# Nanobody mutations against an RNA methyltransferase

The target, an RNA methyltransferase or one domain of it: MAYDEGLAERLDSLLIQLPDISTKKMFGGLGYLLAGNMCVGIWKDALIIRVGPEMAEQLLTRPHVRPFDITGRPMKGWAMVMAEGLTEDEQLEAYVDLSVNFVSDLPAK

The starting nanobody, numbered sequentially rather than by an antibody scheme: QVQLVESGGGLVQAEGSLRLSCLVSGDISGQIYMGWYRQAPGKQREFVARINILDIIEYADSVRGRFTISKDNSKKTLYLQMGSLQPEDTAVYYCRLGRYSGYWGQGTQVTVSS

Structure prediction before any mutation:
């Protein structure tokens, strides 16, 4: 019961072309790091995105977007997109791209 | 074939407003972004605004609060409402479909006089 392998395959296809992409298992899920910074992840069948506080607040008003709070408190700058919001490949790509945009501006680790 | 046709450019006084339109035709399957870029004489083309298929919007810092991007899916038209225009906004404005590879319009001239 780790994470949706189908979603992982879809993310691999989107991210394989980026330099310095790596993966790390965490909390029974899968994290994708861009230049050492957490970018996106999978928890069960949900997409975890890191988009910064302002974008996260905007996204949380949307259907199928929830706070990322699996550690007990919502993490500012992060959001969780439920599987119902990821049905189309274009939806998945659009959310992932927001995270890539935000994380690419961070200092590499 | 995809075509992008801009309109609405022109000459306007500083502090004035313009609304640009971009009519999109053809099959845009797989394209997640629509946006506006601009190019002033002697400068590189720069990002202005974009909207993705989820209606999530991003602006360049230089235009945030003054410009508004929007779209009308029924008319297949992308808009840029430009307010509080300054001479530094003078450029050819291009409609773009896609982010890295995609399609460009022919551009529309915006000239802001002081």
């Amino acid at each position: 019961m780790a994470y949706d392998e189908g979603l992982a395959e879809r993310l691999d296809s989107l991210l394989i072309q980026l330099p310095d992409i790596s993966t790390k298992k965490m909390f029974g899920g899968l994290g994708y790091l861009l230049a050492g910074n957490m970018c996106v992840g999978i928890w069960k069948d949900a997409l975890i995105i890191r988009v910064g506080p302002e974008m996260a607040e905007q996204l949380l008003t949307r259907p199928h977007v929830r706070p990322f709070d699996i550690t007990g408190r919502p993490m500012k700058g992060w959001a969780m997109v439920m599987a119902e919001g990821l049905t189309e490949d274009e939806q998945l790509e659009a959310y992932v791209d927001l995270s890539v945009n935000f994380v690419s501006d961070l200092p590499a680790k | 074939q995809v075509q992008l046709v801009e309109s609405g450019g022109g000459l306007v006084q500083a502090e004035g407003s313009l609304r640009l339109s971009c009519l999109v035709s053809g099959d845009i399957s797989g394209q997640i972004y629509m946006g506006w870029y601009r190019q002033a004489p002697g400068k590189q083309r720069e990002f202005v605004a974009r909207i993705n298929i989820l209606d999530i919007i991003e602006y360049a810092d230089s235009v945030r609060g003054r410009f508004t991007i929007s779209k009308d899916n029924s008319k297949k038209t992308l808009y840029l409402q430009m307010g509080s225009l300054q001479p530094e906004d003078t450029a050819v404005y291009y409609c773009r479909l896609g982010r890295y590879s995609g399609y460009w319009g022919q551009g529309t001239q915006v000239t802001v006089s002081s």

All structures and binding effects here are computed predictions, not measurements.

## CDR2 and its neighbouring loops

Problem 1. What do lysine in place of binder Arg50, glutamine in place of Leu54 and tyrosine in place of Arg99 do to predicted binding?

Solution. They weaken it sharply, leaving no reliable pose. In the incumbent, the best design so far, Leu54 rests against target Ala94 and Tyr95, while Arg99 salt-bridges target Asp97. Either loss could matter.

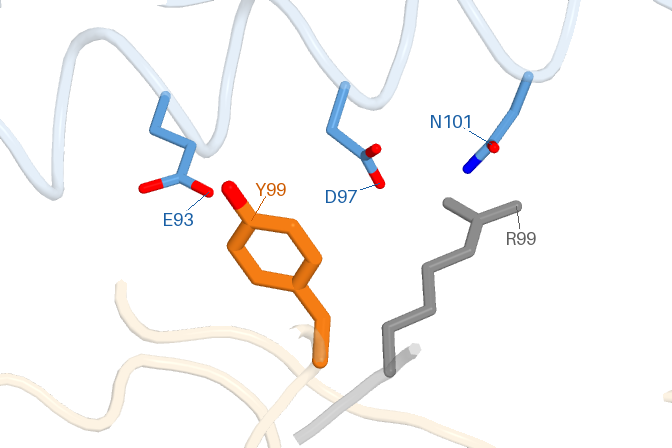
Tyrosine (orange) in place of Arg99 (gray), overlaid on the earlier pose, with target Glu93, Asp97 and Asn101 (blue). These views use one predicted model apiece and draw its polar contacts as dashes; only those that persist from model to model count as bonds in the text.

Problem 2. Is modelled binding worse or better with leucine in place of binder Ile32?

Solution. Worse, with an uncertain pose. This CDR1 isoleucine lies against target Glu90 and Glu93. Leucine is equally large, so its different branching may be responsible.

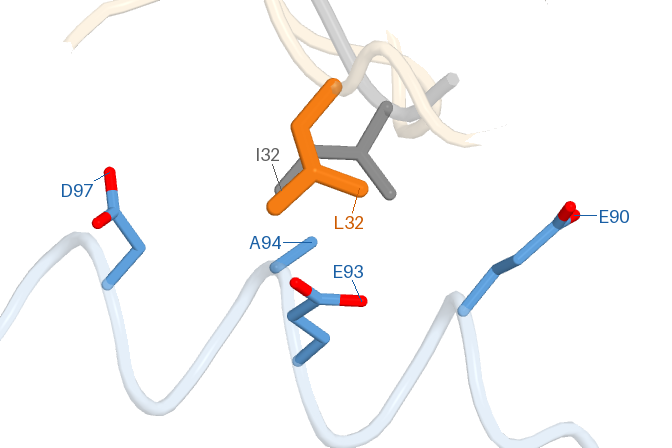
Leucine in place of Ile32, with target Glu90 and Glu93.

Problem 3. Is the variant with isoleucine in place of binder Asn52 predicted to bind more strongly?

Solution. No, it appears much weaker and has no dependable pose. Asn52 only grazes target Ala94 and Leu98, so contacts explain little; it may help shape CDR2.

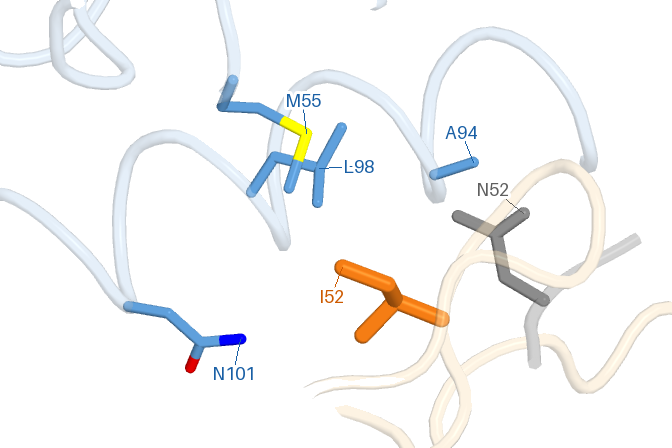
Isoleucine in place of Asn52, with target Ala94 and Leu98.

Problem 4. Is aspartate in place of binder Leu54 a predicted improvement on the incumbent?

Solution. No, a large setback, without a trustworthy pose. Leucine covers target Ala94 and Tyr95, and a backbone hydrogen bond links it to target Arg62. Burying charge on this hydrophobic patch is probably costly.

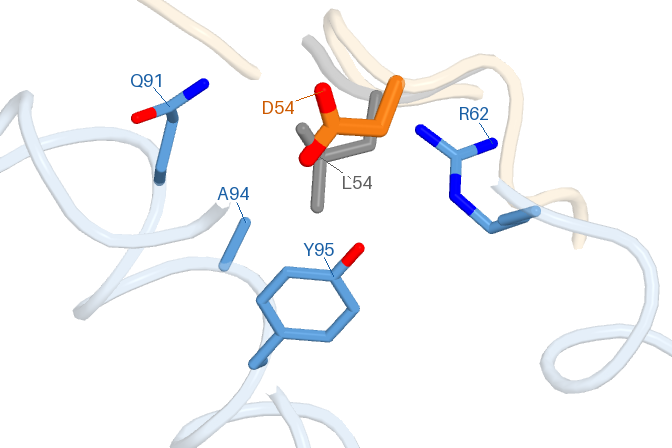
Aspartate in place of Leu54, overlaid on the earlier pose, with target Arg62, Ala94 and Tyr95.

Problem 5. What do isoleucine in place of binder Asn52 and phenylalanine in place of Ile53 do to computed binding?

Solution. They weaken it greatly, and the pose is unresolved. Ile53 leans on target Glu90, but Ile52 alone already fares badly, so phenylalanine's effect is unknown.

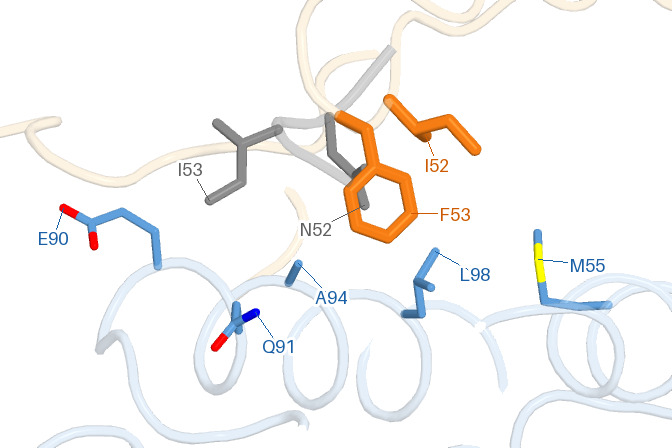
Phenylalanine in place of Ile53 and isoleucine in place of Asn52, with target Glu90, Ala94 and Leu98.

Problem 6. Is predicted binding worse or better with valine in place of binder Ile56 and alanine in place of Gly102?

Solution. Neither, so the incumbent stays. The shorter valine keeps target Met55 and Leu98 but loses Leu59, while binder Ile53 gains target Ala94. Binder position 102, in CDR3, makes no lasting contact either way.

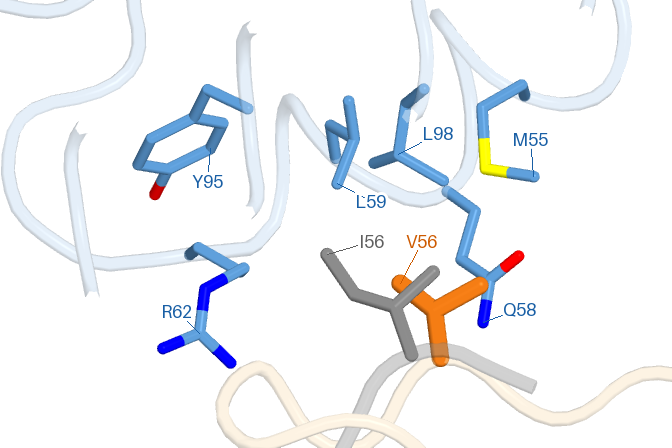
Valine in place of Ile56, with target Met55, Leu59 and Leu98.

## CDR1 and CDR2 along the target's helices

Problem 7. Is the variant with leucine in place of binder Tyr33 predicted to bind more strongly?

Solution. Yes, much more strongly, and it becomes the incumbent. Tyrosine packs against target Asp97 and hydrogen-bonds to it; leucine hardly reaches it. However, binder Arg50 now presses on target Asn101 and binder Glu58 on target Leu98, although Glu58 also nears the like-charged Asp97. Removing the ring may let the surfaces settle together.

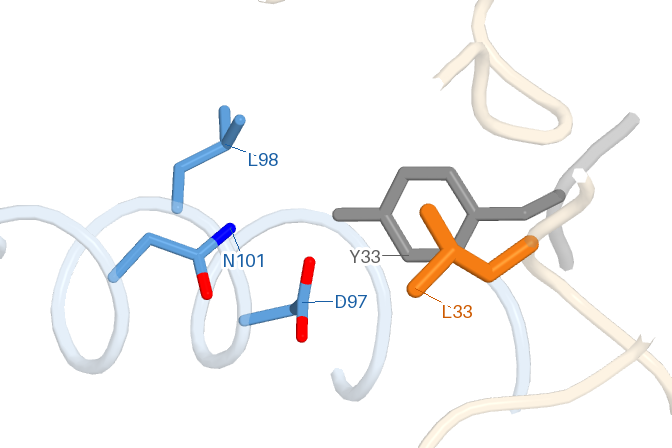
Leucine in place of Tyr33, with target Asp97, Leu98 and Asn101.

Problem 8. Do tyrosine in place of binder Leu33, glycine in place of Asp55 and valine in place of Ile56 make a predicted improvement?

Solution. No, a large step backward, with no reliable pose. Binder Asp55 has no persistent contact and Val56 was tolerated earlier, so the returning tyrosine is a suspect, though not isolated here.

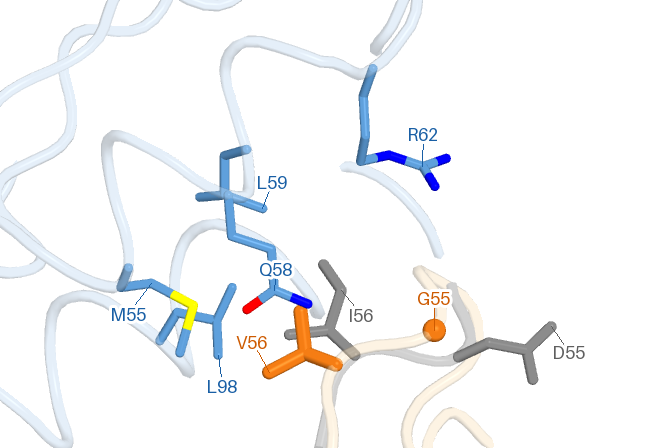
Valine in place of Ile56 and glycine in place of Asp55, with target Met55, Leu59 and Leu98.

Problem 9. What do phenylalanine in place of binder Asn52 and glutamate in place of Leu54 do to modelled binding?

Solution. They weaken it severely and leave the pose uncertain. Glutamate again brings charge toward target Ala94 and Tyr95, while the new ring may crowd CDR2.

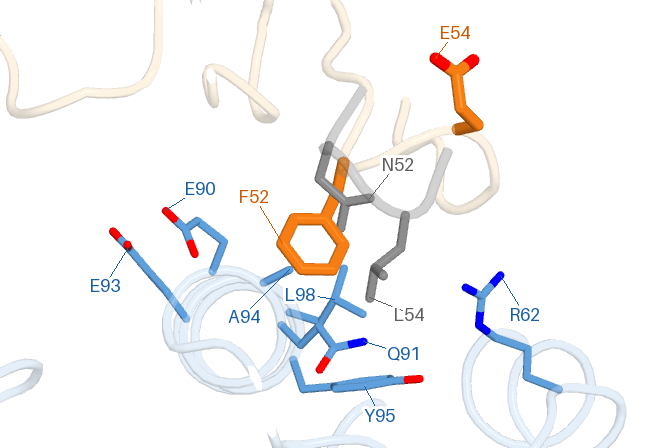
Phenylalanine in place of Asn52 and glutamate in place of Leu54, overlaid on the earlier pose, with target Ala94, Tyr95 and Leu98.

Problem 10. Is predicted binding worse or better with valine in place of binder Asn52, methionine in place of Ile53 and leucine in place of Ile56?

Solution. Far worse, with no convincing pose. Positions 53 and 56 stay hydrophobic, so losing Asn52 may again be responsible, though contacts cannot settle this.

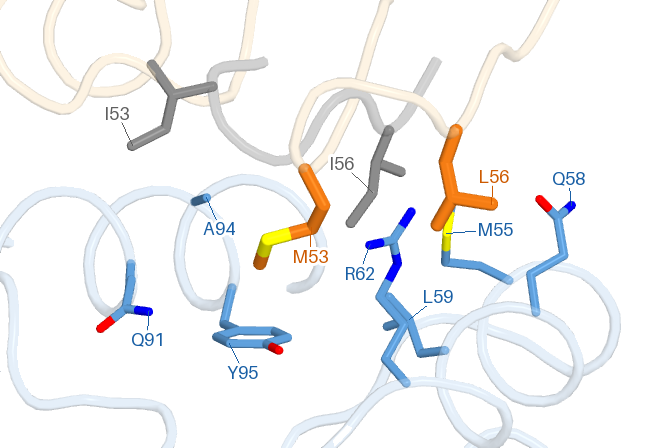
Leucine in place of Ile56 and methionine in place of Ile53, with target Met55, Leu59 and Ala94.

## Around target Asp97 and Tyr95

Problem 11. Is the variant with valine in place of binder Ile32 and glutamine in place of Arg99 predicted to bind more strongly?

Solution. Yes, and both mutations carry forward. Valine keeps target Glu90 and Glu93 but releases Asp97. Glutamine, in CDR3, gives up the Asp97 salt bridge yet lies against that residue and retains the hydrogen bond to target Asn101. Binder Glu58 no longer sits near Asp97, possibly easing repulsion. Neither mutation can be credited alone.

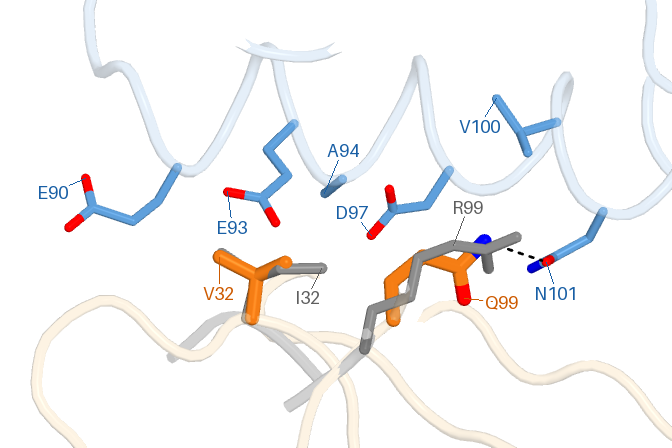
Valine in place of Ile32 and glutamine in place of Arg99, with target Glu93, Asp97 and Asn101.

Problem 12. Is arginine in place of binder Tyr100 a predicted improvement?

Solution. No, a step backward. Both side chains touch target Leu18, but arginine loses tyrosine's hydrogen bond to target Asp97 and forms no salt bridge to compensate.

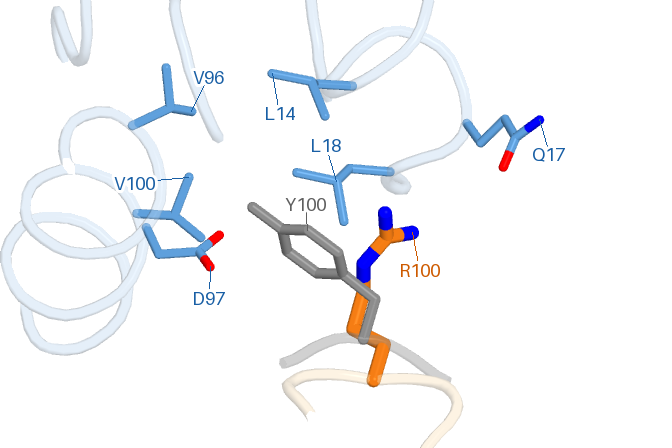
Arginine in place of Tyr100, with target Leu18 and Asp97.

Problem 13. What do histidine in place of binder Leu33, serine in place of Arg50 and alanine in place of Leu54 do to computed binding?

Solution. They weaken it greatly, and no dependable pose emerges. The shorter side chains probably sacrifice packing on target Asn101, Ala94 and Tyr95; histidine's share is unclear.

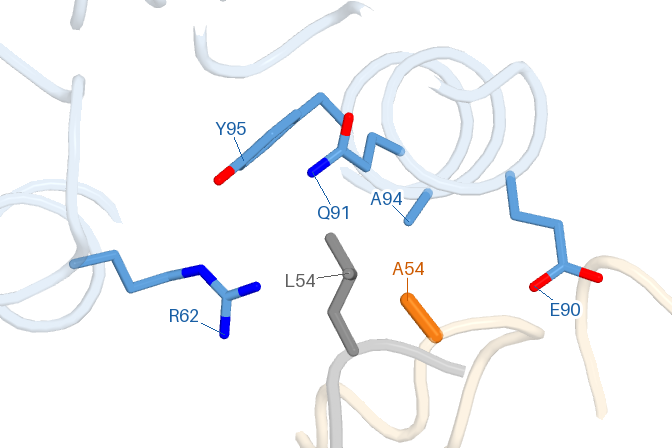
Alanine in place of Leu54, with target Arg62, Ala94 and Tyr95.

Problem 14. Is modelled binding worse or better with phenylalanine in place of binder Leu54?

Solution. Worse. The ring covers target Arg62, Gln91, Ala94 and Tyr95, but the backbone hydrogen bond to Arg62 disappears. Binder Ile53 gains target Ala94 as Asn52 loses it, and binder Ile56 loses target Leu59 and Arg62. The bulk may displace neighbours in this setting.

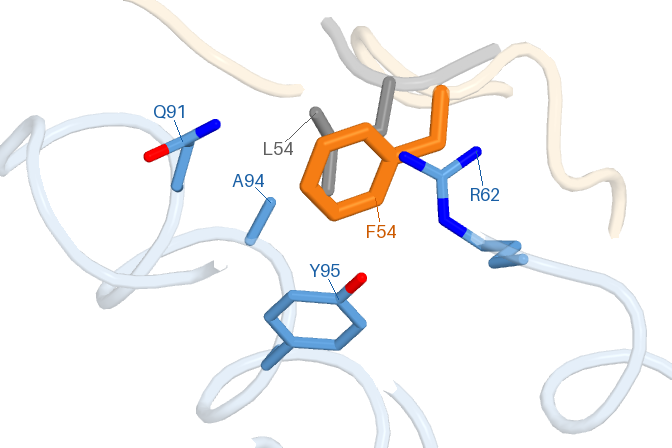
Phenylalanine in place of Leu54, with target Arg62, Gln91, Ala94 and Tyr95.

Problem 15. Is the variant with tyrosine in place of binder Leu33, arginine in place of Gln99 and arginine in place of Tyr100 predicted to bind more strongly?

Solution. No, it appears far weaker. Arg99 regains the salt bridge to target Asp97 but loses the hydrogen bond to target Asn101. Tyr33 only brushes Asp97, and Arg100 trades Asp97 and Leu18 for target Gln17. Added positive charge seems insufficient by itself.

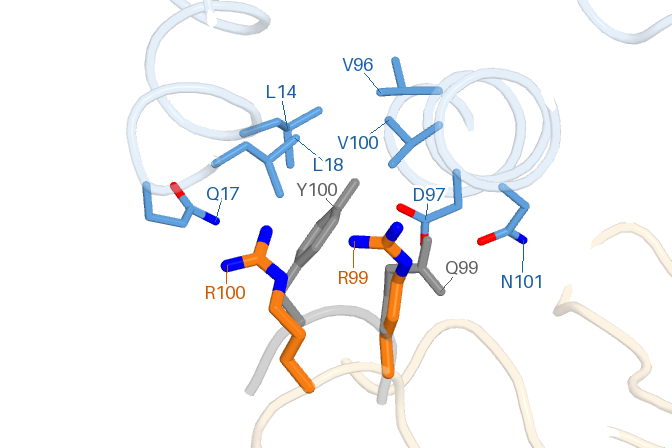
Arginines in place of Tyr100 and Gln99, with target Gln17, Asp97 and Asn101.

Problem 16. Do asparagine in place of binder Leu33, phenylalanine in place of Leu54 and arginine in place of Tyr100 make a predicted improvement?

Solution. Yes, and this becomes the incumbent. Asn33 hydrogen-bonds to target Asp97. Arg100 now salt-bridges target Glu93 and Asp97, rests on target Leu14 and hydrogen-bonds to its backbone. Phe54 covers the same patch as before, while binder Ile56 keeps target Leu59 and adds Gln58. Phe54 and Arg100 each hurt alone, so the mutations may cooperate, but Asn33 is never tried separately.

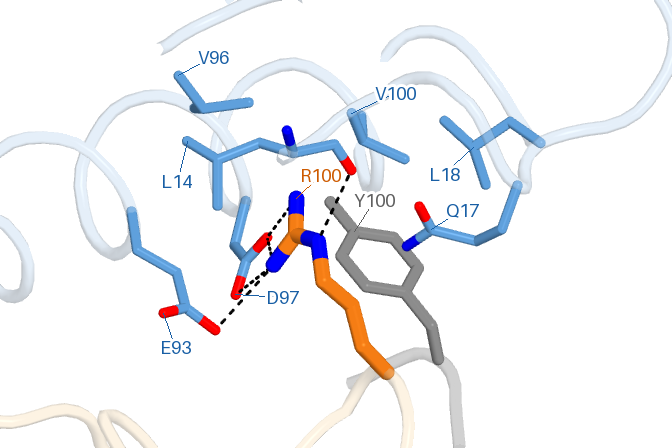
Arginine in place of Tyr100, with target Leu14, Glu93 and Asp97.

## The patches at target Glu90 and Met55

Problem 17. What do histidine in place of binder Val32, lysine in place of Arg50 and glutamine in place of Ile56 do to predicted binding?

Solution. They weaken it sharply, leaving the pose in doubt. Glutamine brings a polar group toward target Met55, Leu59 and Leu98. The other mutations may disturb packing on target Glu90, Glu93 and Asn101.

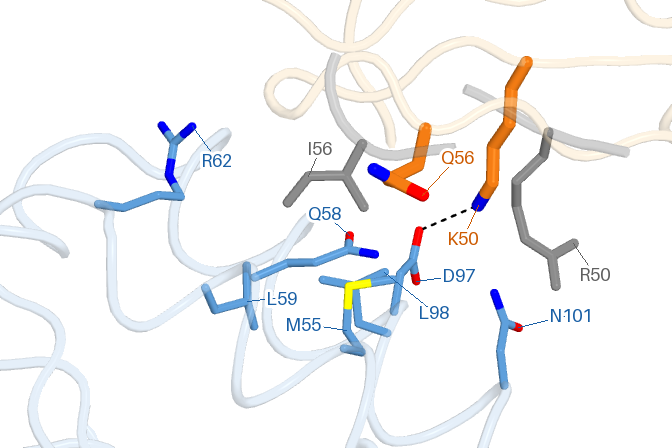
Glutamine in place of Ile56 and lysine in place of Arg50, with target Met55, Leu98 and Asn101.

Problem 18. Is computed binding worse or better with phenylalanine in place of binder Gly30 and aspartate in place of Ile56?

Solution. Far worse, without a reliable pose. Gly30, in CDR1, only skims target Glu90 and Glu93. Charge in Ile56's hydrophobic niche is a plausible cause, though the ring may contribute.

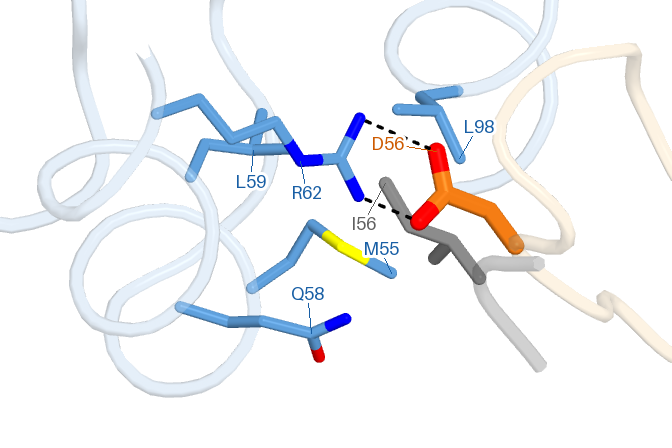
Aspartate in place of Ile56, with target Met55, Leu59 and Leu98.

Problem 19. Is the variant with arginine in place of binder Gly30 and glycine in place of Phe54 predicted to bind more strongly?

Solution. No, it appears much weaker. Arg30 finds no lasting partner, and Gly54 merely grazes target Ala94. Binder Val32 loses target Glu90 and Glu93, and binder Glu58 loses its hydrogen bond to target Asn101. A new hydrogen bond from binder Gln99 to target Asp97 apparently cannot compensate.

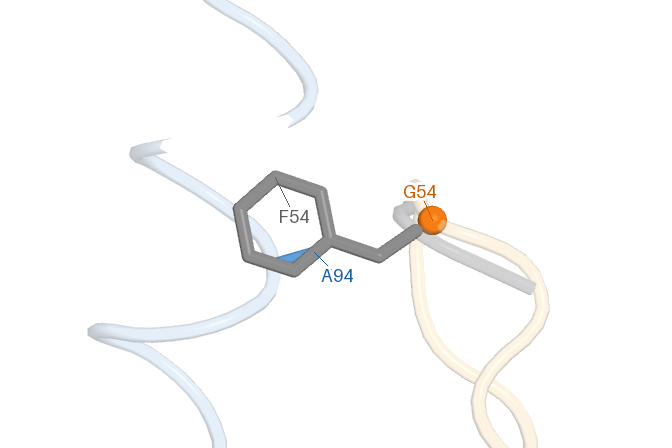
Glycine in place of Phe54, with the old binder overlaid on the new pose and target Ala94 shown.

## The whole interface

The best design comes from step 16 and carries Val32, Asn33, Phe54, Gln99 and Arg100. It is predicted to bind far better than the start, with a confidently modelled interface.

Its sequence: QVQLVESGGGLVQAEGSLRLSCLVSGDISGQVNMGWYRQAPGKQREFVARINIFDIIEYADSVRGRFTISKDNSKKTLYLQMGSLQPEDTAVYYCRLGQRSGYWGQGTQVTVSS

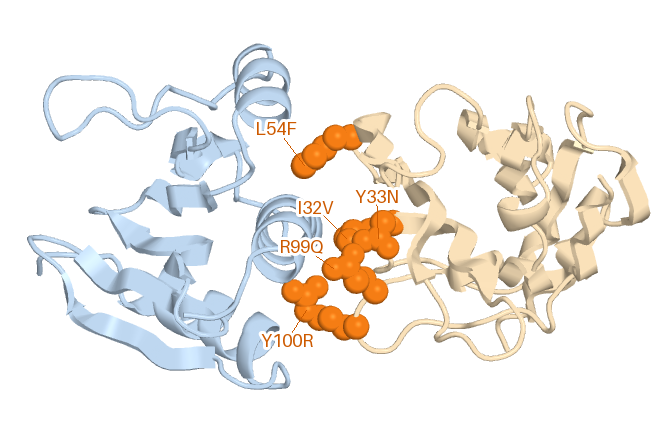
The final complex, with the target pale blue, the binder pale orange and side chains that differ from the start as orange spheres.

The predictions favor hydrophobic CDR2 side chains: leucine or, in the final combination, phenylalanine at 54 against target Ala94 and Tyr95, and isoleucine or valine at 56 against target Met55 and Leu98. Binder Val32 and Ile53 add compact packing near target Glu90.

Around target Asp97, they favor a side chain smaller than tyrosine at binder position 33, glutamine at 99 alongside Val32, and arginine at 100 when accompanied by Asn33 and Phe54. Binder Arg50, Glu58 and Gln99 together engage target Asn101.

They disfavor leucine at binder position 32, hydrophobic replacements for Asn52, polar, charged or tiny side chains at 54, and polar or charged ones at 56, though much of this evidence comes from combined mutations.